Client: The target is YjbC, a putative acetyltransferase from Bacillota, possibly shown here as one domain of the full protein. The binder is an antibody Fv, with a heavy chain (HC) and a light chain (LC). These are the starting sequences, numbered sequentially along each chain.

Target: MQFKRITSKKDIYFDKLMEIYNYSFPEFERRTLNDQIEVLKNKNYKCTIVYEDNILIGIILYWEFENYKYIEHLAINKDFRGQSYGSKILKDFCSDNKIIILEIDPPIDEISIKRLNFYERLGFIMQEFDHIHPPYRKIYKGHKLKIMSFKRELLKKEYDKFNKFLEYEIMKYSECNN
Starting binder: VH: EVKLLESGPGLVQPSQTLSLTCTVSGFSYTARRPSWVRQPPGKGLEWIAAILSGGSTLYNSALKSRLSINRDTSKSQVFLKMNSLQTEDTAIYFCTRLNPVGIMEYWGPGTMVTVSS VL: DIQMTQSPPSLSASLGDKVTITCQASQDIILRLAWYQQKPGKAPRQLIRYAILSGLGTPSRFSGSGSGRDFSFSISNVASEDIASYYCLQTNKGWTFGAGTKLEIK

This is the structural model for those sequences.
Amino acid sequence: MQFKRITSKKDIYFDKLMEIYNYSFPEFERRTLNDQIEVLKNKNYKCTIVYEDNILIGIILYWEFENYKYIEHLAINKDFRGQSYGSKILKDFCSDNKIIILEIDPPIDEISIKRLNFYERLGFIMQEFDHIHPPYRKIYKGHKLKIMSFKRELLKKEYDKFNKFLEYEIMKYSECNN
Amino acid sequence: EVKLLESGPGLVQPSQTLSLTCTVSGFSYTARRPSWVRQPPGKGLEWIAAILSGGSTLYNSALKSRLSINRDTSKSQVFLKMNSLQTEDTAIYFCTRLNPVGIMEYWGPGTMVTVSS
Amino acid sequence: DIQMTQSPPSLSASLGDKVTITCQASQDIILRLAWYQQKPGKAPRQLIRYAILSGLGTPSRFSGSGSGRDFSFSISNVASEDIASYYCLQTNKGWTFGAGTKLEIK
Repeated sequence: MQFKRITSKKDIYFDKLMEIYNYSFPEFERRTLNDQIEVLKNKNYKCTIVYEDNILIGIILYWEFENYKYIEHLAINKDFRGQSYGSKILKDFCSDNKIIILEIDPPIDEISIKRLNFYERLGFIMQEFDHIHPPYRKIYKGHKLKIMSFKRELLKKEYDKFNKFLEYEIMKYSECNN
Repeated sequence: EVKLLESGPGLVQPSQTLSLTCTVSGFSYTARRPSWVRQPPGKGLEWIAAILSGGSTLYNSALKSRLSINRDTSKSQVFLKMNSLQTEDTAIYFCTRLNPVGIMEYWGPGTMVTVSS
Repeated sequence: DIQMTQSPPSLSASLGDKVTITCQASQDIILRLAWYQQKPGKAPRQLIRYAILSGLGTPSRFSGSGSGRDFSFSISNVASEDIASYYCLQTNKGWTFGAGTKLEIK
């Protein structure tokens, strides 16, 4: 599998990336198109496609800062779901010594519990922080999520540093802050 | 891998104070979210005490007035103190570690405490 | 305090049987329930977490179901190594074990 970072809307893969992004995430979890174009310019934002033999397998949209990696969005091309590509991408992504963070829905129903189990089997550990993701769009409010970290627990100060970066650097690319 | 090992006095007399130590070893943070569970001979499991992620303590309400849980994270040790022992306090005492959502994921082998004159 | 009512207190089964153990919580605990197996002289081992998920290394013949206040644990195809006591544990407010169920093989 090959990974390629997209840095502008002029990239030949941009339209296909946006197609997967738009059908994979509900509107309240997505930036507007203009905000998504603007965030590509940020050096910390790694808007990344995963492909094999010129076929787009999936996308992993993540942030890298200091010794952190934060997976903001991960999606598999719907034509290739059910073939363990999500776990293959994550195993490669998690092969370094950085603090790796993602968010999941609180595990309150069978769907959210199955998602928790998927990440736990890969080595992620759910954390008990009172975490709210800010909204991407004016019409929505922030929503409660659970933090997961790869193969380690987070100290409060480590979570606070991540959450400050989320609030001030990541979410400045939202309708609420532009 | 996290490992837990309890140590204690074995035999104590009624009215004395029980002091138990759990030594935590392994690759991850030690002594995080510790908990104690006891089991009287031939009976069921009873949760006793825990230290939560934020450092606050929680006790079984029936035992709270007699209990103290503490830890020393620099030594990877967890301590349980129980005052005013009675013969009913005879049990195997297990040290456990909670995951962040309160599941008892790791257990020590337990240490037997007999309260008898 | 949340009380847990576990039934039955004991079971006798033949090899290959399916057995079911129940726990009822005194109030809604969503899915915050675990099932433990304890063999004589051993520490408990987690079999089921979040009411429905198998722990790592849990044989597929062990299963959990339920939500809210009513929970079930089943062993399909009971084997001789399943001779043990089984406990539910609620983890929603503090920690409360059920009274336990002793499984014996006829």

Which part of the target does the binder face, and how solid is the evidence?

Consultant: Structures and outcomes alike are computed estimates; nothing here has been measured in a laboratory. In the starting model, the site has two characters. HC faces an acidic stretch, where its R32, R33 and R97 all pair with target E153, while its P100 and V101 pack around target M126. LC covers a helix running from target E110 to E120: its L31, Y50, I52 and L53 pack mainly around I113, and its R49 pairs with E120.

Client: Take HC R33→P in CDR-H1 together with LC I52→L in CDR-L2. What do the old residues do, and how does the mutant fare?

Consultant: R33 forms a salt bridge with target E153, and I52 packs on target E110. With both substitutions, the modelled interface deteriorates, so the starting design remains the running best. The mutant has no reliable pose, so its new contacts can't be read. Proline carries no charge to offer E153, which is a likely part of the problem, but the pair doesn't show how much I52→L contributes.

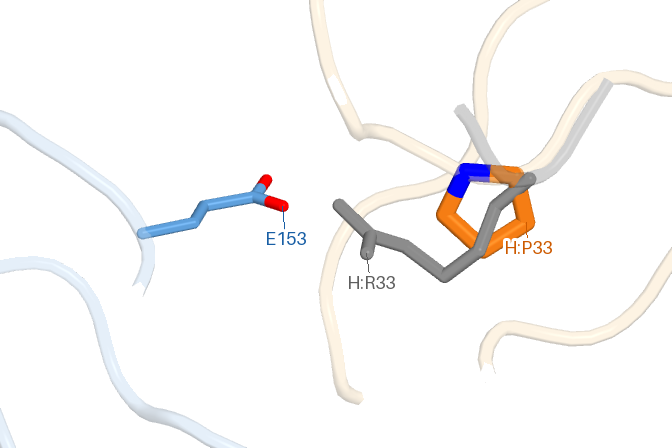
HC R33→P beside target E153, with the old side chain in gray, the new one in orange and the target in blue. The close-ups each come from a single predicted structure, whose polar contacts are dashed; the text goes by what most predictions agree on, which may be fewer bonds.

Client: Now two neighbours in CDR-L1: LC I30→L and LC L31→M. Both swap one hydrophobic side chain for another. Does that matter?

Consultant: Beforehand, I30 only grazes target I108, while L31 packs on target D109 and I113. The modelled interface improves, and both substitutions carry forward into the running best. L30 now packs properly against I108, and M31 keeps its hold on D109 and I113. The likely gain is a better hydrophobic fit along this edge, though the two changes can't be credited separately.

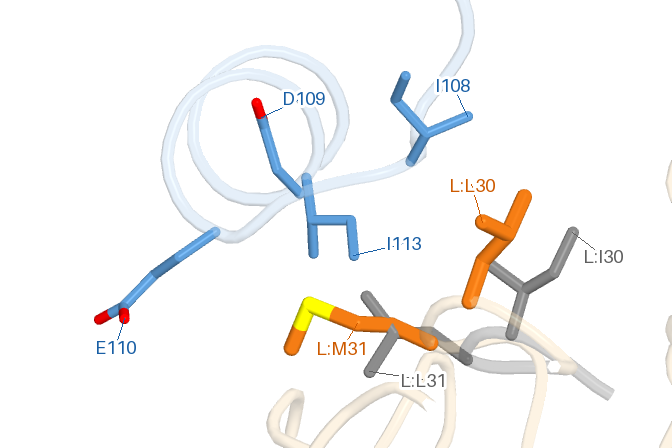
LC L31→M and I30→L near target I108, D109, E110 and I113.

Client: What about HC Y29→L in CDR-H1, giving up an aromatic ring?

Consultant: Y29 packs on target E153. In this mutant the modelled interface holds about level, so Y29 stays in the running best. L29 finds no lasting target contact, and the pose shifts. HC R33 trades its salt bridge with E153 for one with target E128, and HC R32 gains a hydrogen bond to the backbone of M126. Against that, HC V101 loses M126 and LC R49 loses its hydrogen bond to N117. These gains and losses may roughly cancel.

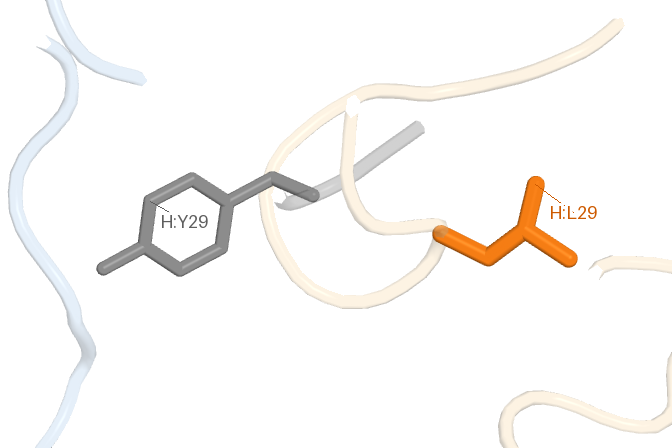
HC Y29→L, with no target residue close enough to be drawn.

Client: Next, HC S53→K in CDR-H2, paired with LC L30→Y. One adds a positive charge, the other a ring.

Consultant: S53 has no lasting contact in the running best, while L30 packs on target I108. The modelled interface deteriorates, and neither substitution is kept. K53 does reach target E128, packing on it and hydrogen-bonding to its backbone, but Y30 merely grazes I108. The larger, more polar tyrosine probably suits that hydrophobic spot less well than leucine. Since the changes came together, the blame can't be assigned with certainty.

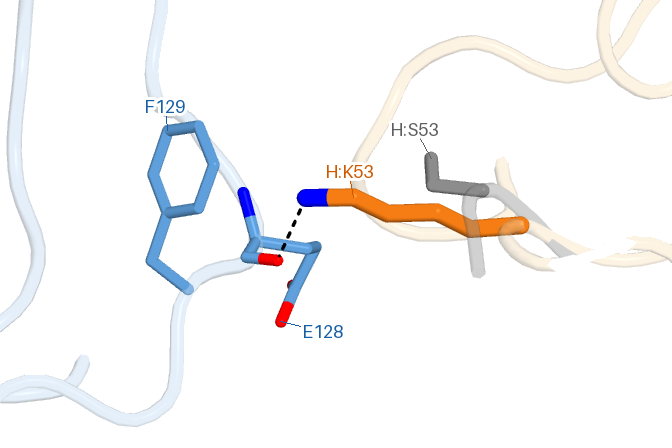
HC S53→K near target E128 and F129.

Client: Consider LC Y50→R in CDR-L2, on its own. Could an arginine replace the tyrosine there?

Consultant: Y50 packs on target P107, I113 and L116, a largely hydrophobic pocket. The modelled interface deteriorates sharply, and Y50 stays. No dependable pose emerges for R50, so its contacts are unknown. The plausible reason is that a charged side chain is a poor substitute for an aromatic ring among hydrophobic neighbours. As the only change, this substitution accounts for the loss.

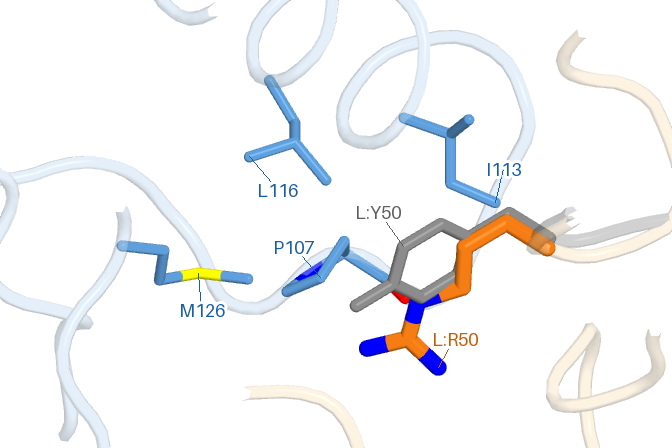
LC Y50→R near target P107, I113, L116 and M126.

Client: And LC I52→Q, also alone, in the same loop?

Consultant: I52 packs on target E110 and I113. Again the modelled interface deteriorates by a wide margin, and isoleucine is retained. The model doesn't settle on a trustworthy placement for Q52. Glutamine is similar in length but polar, so it probably gives up hydrophobic packing against I113. Here, too, a single substitution is responsible.

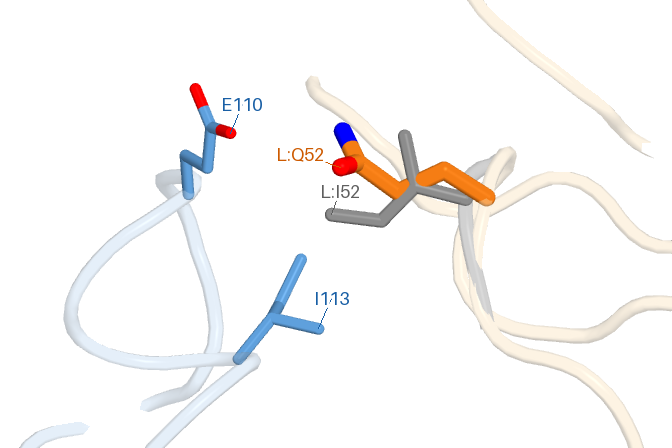
LC I52→Q near target E110 and I113.

Client: Back to HC, with R33→H in CDR-H1 and S53→G in CDR-H2. Can histidine stand in for arginine?

Consultant: R33 holds its salt bridge with target E153, and S53 still has no lasting contact. The modelled interface is far worse for this pair, and the running best is unchanged. Neither new residue can be placed with confidence. Histidine is shorter and usually mostly uncharged at neutral pH, so it's likely a weaker partner for E153. The share due to S53→G remains open.

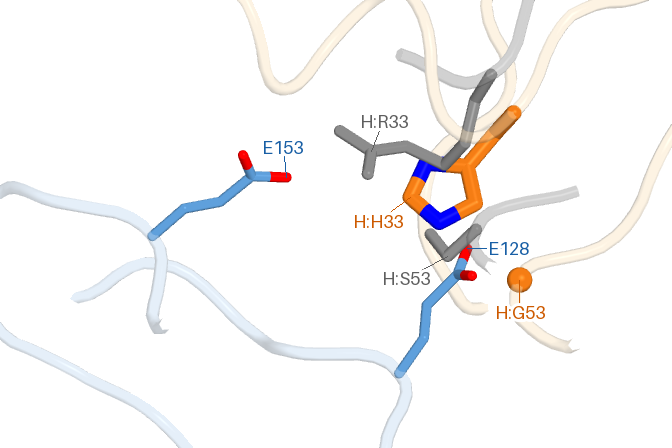
HC R33→H and S53→G near target E128 and E153.

Client: HC Y29 again, this time Y29→G, which removes the side chain almost entirely.

Consultant: The tyrosine's contact is the same packing on target E153. The modelled interface barely changes, and Y29 remains in the running best. G29 makes no lasting contact with the target. With leucine giving a similar result, the tyrosine's packing seems to contribute little to the prediction.

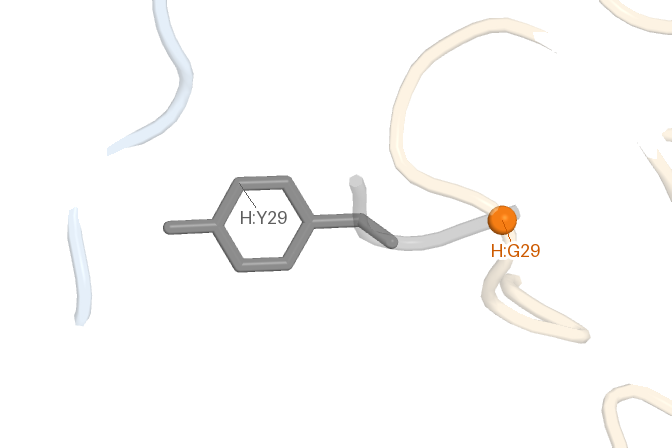
HC Y29→G, with no target residue close enough to be drawn.

Client: Now two larger aromatics: HC P100→F in CDR-H3 and LC M31→W in CDR-L1.

Consultant: P100 packs on target M126, and M31 packs on D109 and I113. The modelled interface deteriorates severely, and both old residues stay. The mutant yields no pose worth interpreting. Both replacements are much bulkier, so crowding in a close-packed interface is a reasonable suspicion, but the pair can't show which one does the damage.

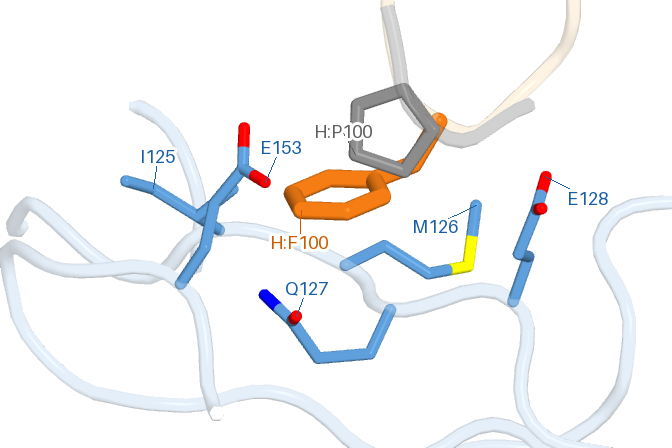
HC P100→F near target I125, M126, Q127, E128 and E153.

Client: Try HC S53→N with LC I52→T. Both new residues are polar and fairly small.

Consultant: S53 lacks a lasting contact, while I52 packs on target E110 and I113. The modelled interface is much worse, so neither substitution is adopted. There is no reliable pose from which to read new contacts. Threonine is smaller and more polar than isoleucine, which probably weakens the packing on I113. That agrees with the glutamine result, although S53→N may also play a part.

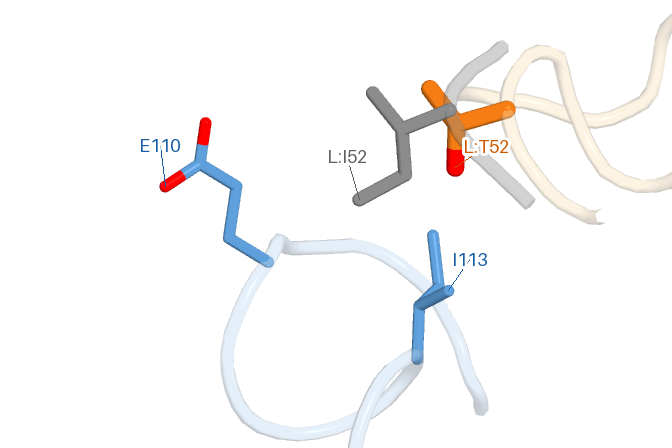
LC I52→T near target E110 and I113.

Client: What happens with HC A31→L in CDR-H1 and HC V101→M in CDR-H3?

Consultant: A31 has no lasting target contact, and V101 packs on target M126. The modelled interface improves, and both substitutions enter the running best. M101 packs on P107 as well as M126, while L31 still touches nothing lastingly. HC R32 adds packing and a salt bridge with E128, and HC R33 switches its salt bridge from E153 to E128. LC R49 loses its hydrogen bond to N117. Methionine's longer hydrophobic side chain likely explains the added reach to P107, but the overall gain belongs to the pair.

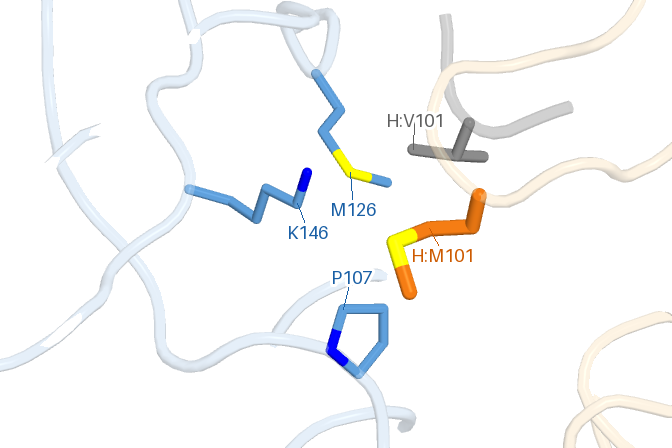
HC V101→M near target P107, M126 and K146.

Client: LC also has an R32, in CDR-L1. What does LC R32→L do by itself?

Consultant: Unlike its HC namesake, this arginine has no lasting target contact. The modelled interface improves markedly, and L32 joins the running best. The new leucine only skims target P107, so direct contacts don't account for a gain of this size. One possibility is that the interface is better off without a charge that has no partner on the target.

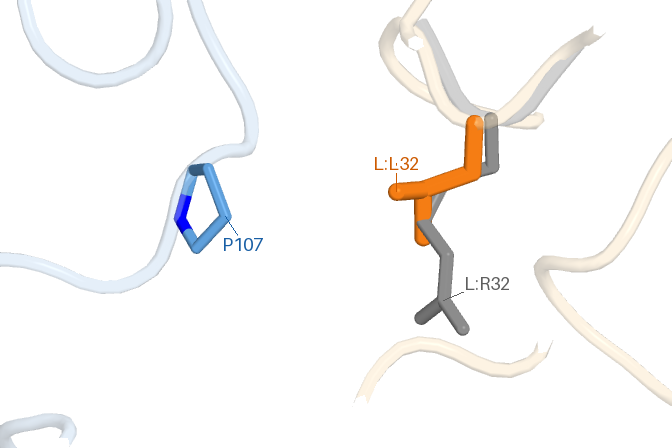
LC R32→L near target P107.

Client: Now reverse the charge at HC R32 with R32→E, and add HC S53→D.

Consultant: In the running best, R32 packs on and pairs with target E128, and hydrogen-bonds to the backbone of L154. S53 now also packs on and hydrogen-bonds to E128. The modelled interface deteriorates drastically, and both old residues stay. The binder adopts a different pose, in which E32 has no lasting contact and D53 packs on E153. Placing negative charges beside an acidic surface probably causes repulsion, though the two effects aren't separated.

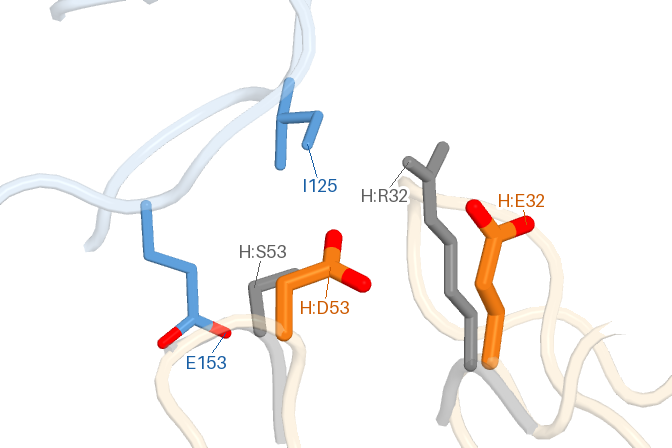
HC R32→E and S53→D near target I125 and E153.

Client: And LC M31→I with LC R49→K, two fairly conservative swaps?

Consultant: M31 packs on target I108, D109, E110 and I113, and R49 forms a salt bridge with E120. The modelled interface is far worse, and neither change is accepted. K49 keeps the salt bridge, but I31 retains only I108 and I113. Elsewhere, HC F27 loses its packing on I125, HC S53 its hydrogen bond to E128, and LC L30 its packing on I108, while HC R33 gains packing on E128. Isoleucine's shorter reach may explain the contacts lost at position 31; the rest can't be pinned on either change.

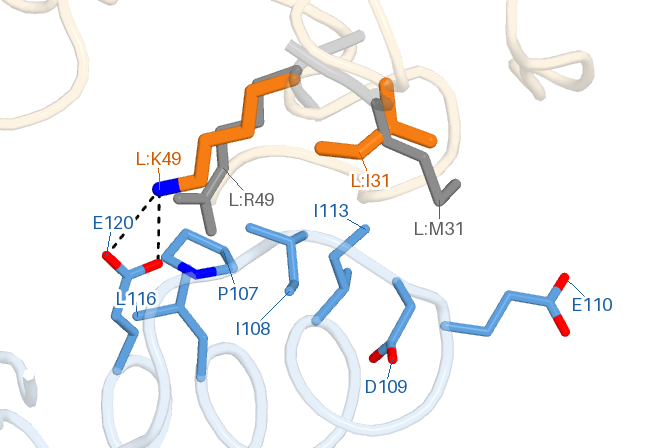
LC M31→I and R49→K near target P107, I108, D109, E110, I113, L116 and E120.

Client: Which design stands at the end?

Consultant: The overall best is the mutant completed by LC R32→L. It carries HC A31→L and V101→M, plus LC I30→L, L31→M and R32→L. Its modelled interface is far better than the starting design's, and its predicted pose is confident.

Final binder: VH: EVKLLESGPGLVQPSQTLSLTCTVSGFSYTLRRPSWVRQPPGKGLEWIAAILSGGSTLYNSALKSRLSINRDTSKSQVFLKMNSLQTEDTAIYFCTRLNPMGIMEYWGPGTMVTVSS VL: DIQMTQSPPSLSASLGDKVTITCQASQDILMLLAWYQQKPGKAPRQLIRYAILSGLGTPSRFSGSGSGRDFSFSISNVASEDIASYYCLQTNKGWTFGAGTKLEIK

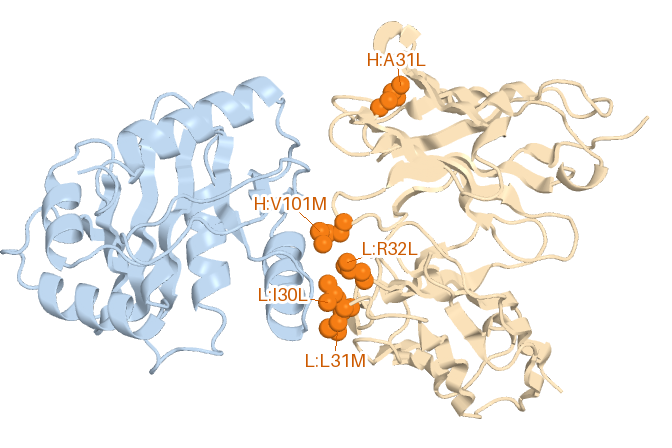
The whole final complex, with the target in pale blue, the binder in pale orange and the side chains that differ from the start as orange spheres.

Client: So what does this target want from a binder?

Consultant: The predictions favor positive charge on the HC side and well-fitted hydrophobic packing on the LC side.

On HC, arginines at 32, 33 and 97 suit the acids E128 and E153. Replacing R33 with proline or histidine, or R32 with glutamate, accompanies a loss each time, always alongside another change. Serine at 53 is the safest choice: lysine, glycine, asparagine and aspartate all appear in losing pairs. P100 and M101 pack around M126, and phenylalanine at 100 is doubtful. Position 29 is tolerant.

On LC, Y50 and I52 have the clearest support, since Y50→R and I52→Q each fail alone. Keep an aromatic ring at 50 and isoleucine at 52. Leucine at 30 and methionine at 31 suit the stretch from I108 to I113, while tryptophan or isoleucine at 31 is risky. R49 pairs with E120; lysine can preserve that bridge, but its overall effect is unresolved. At 32, leucine is clearly favored over arginine.

What to avoid, then, is negative charge facing E128 and E153, polar or charged residues in the pocket around I113, and arginine where the target offers it no partner.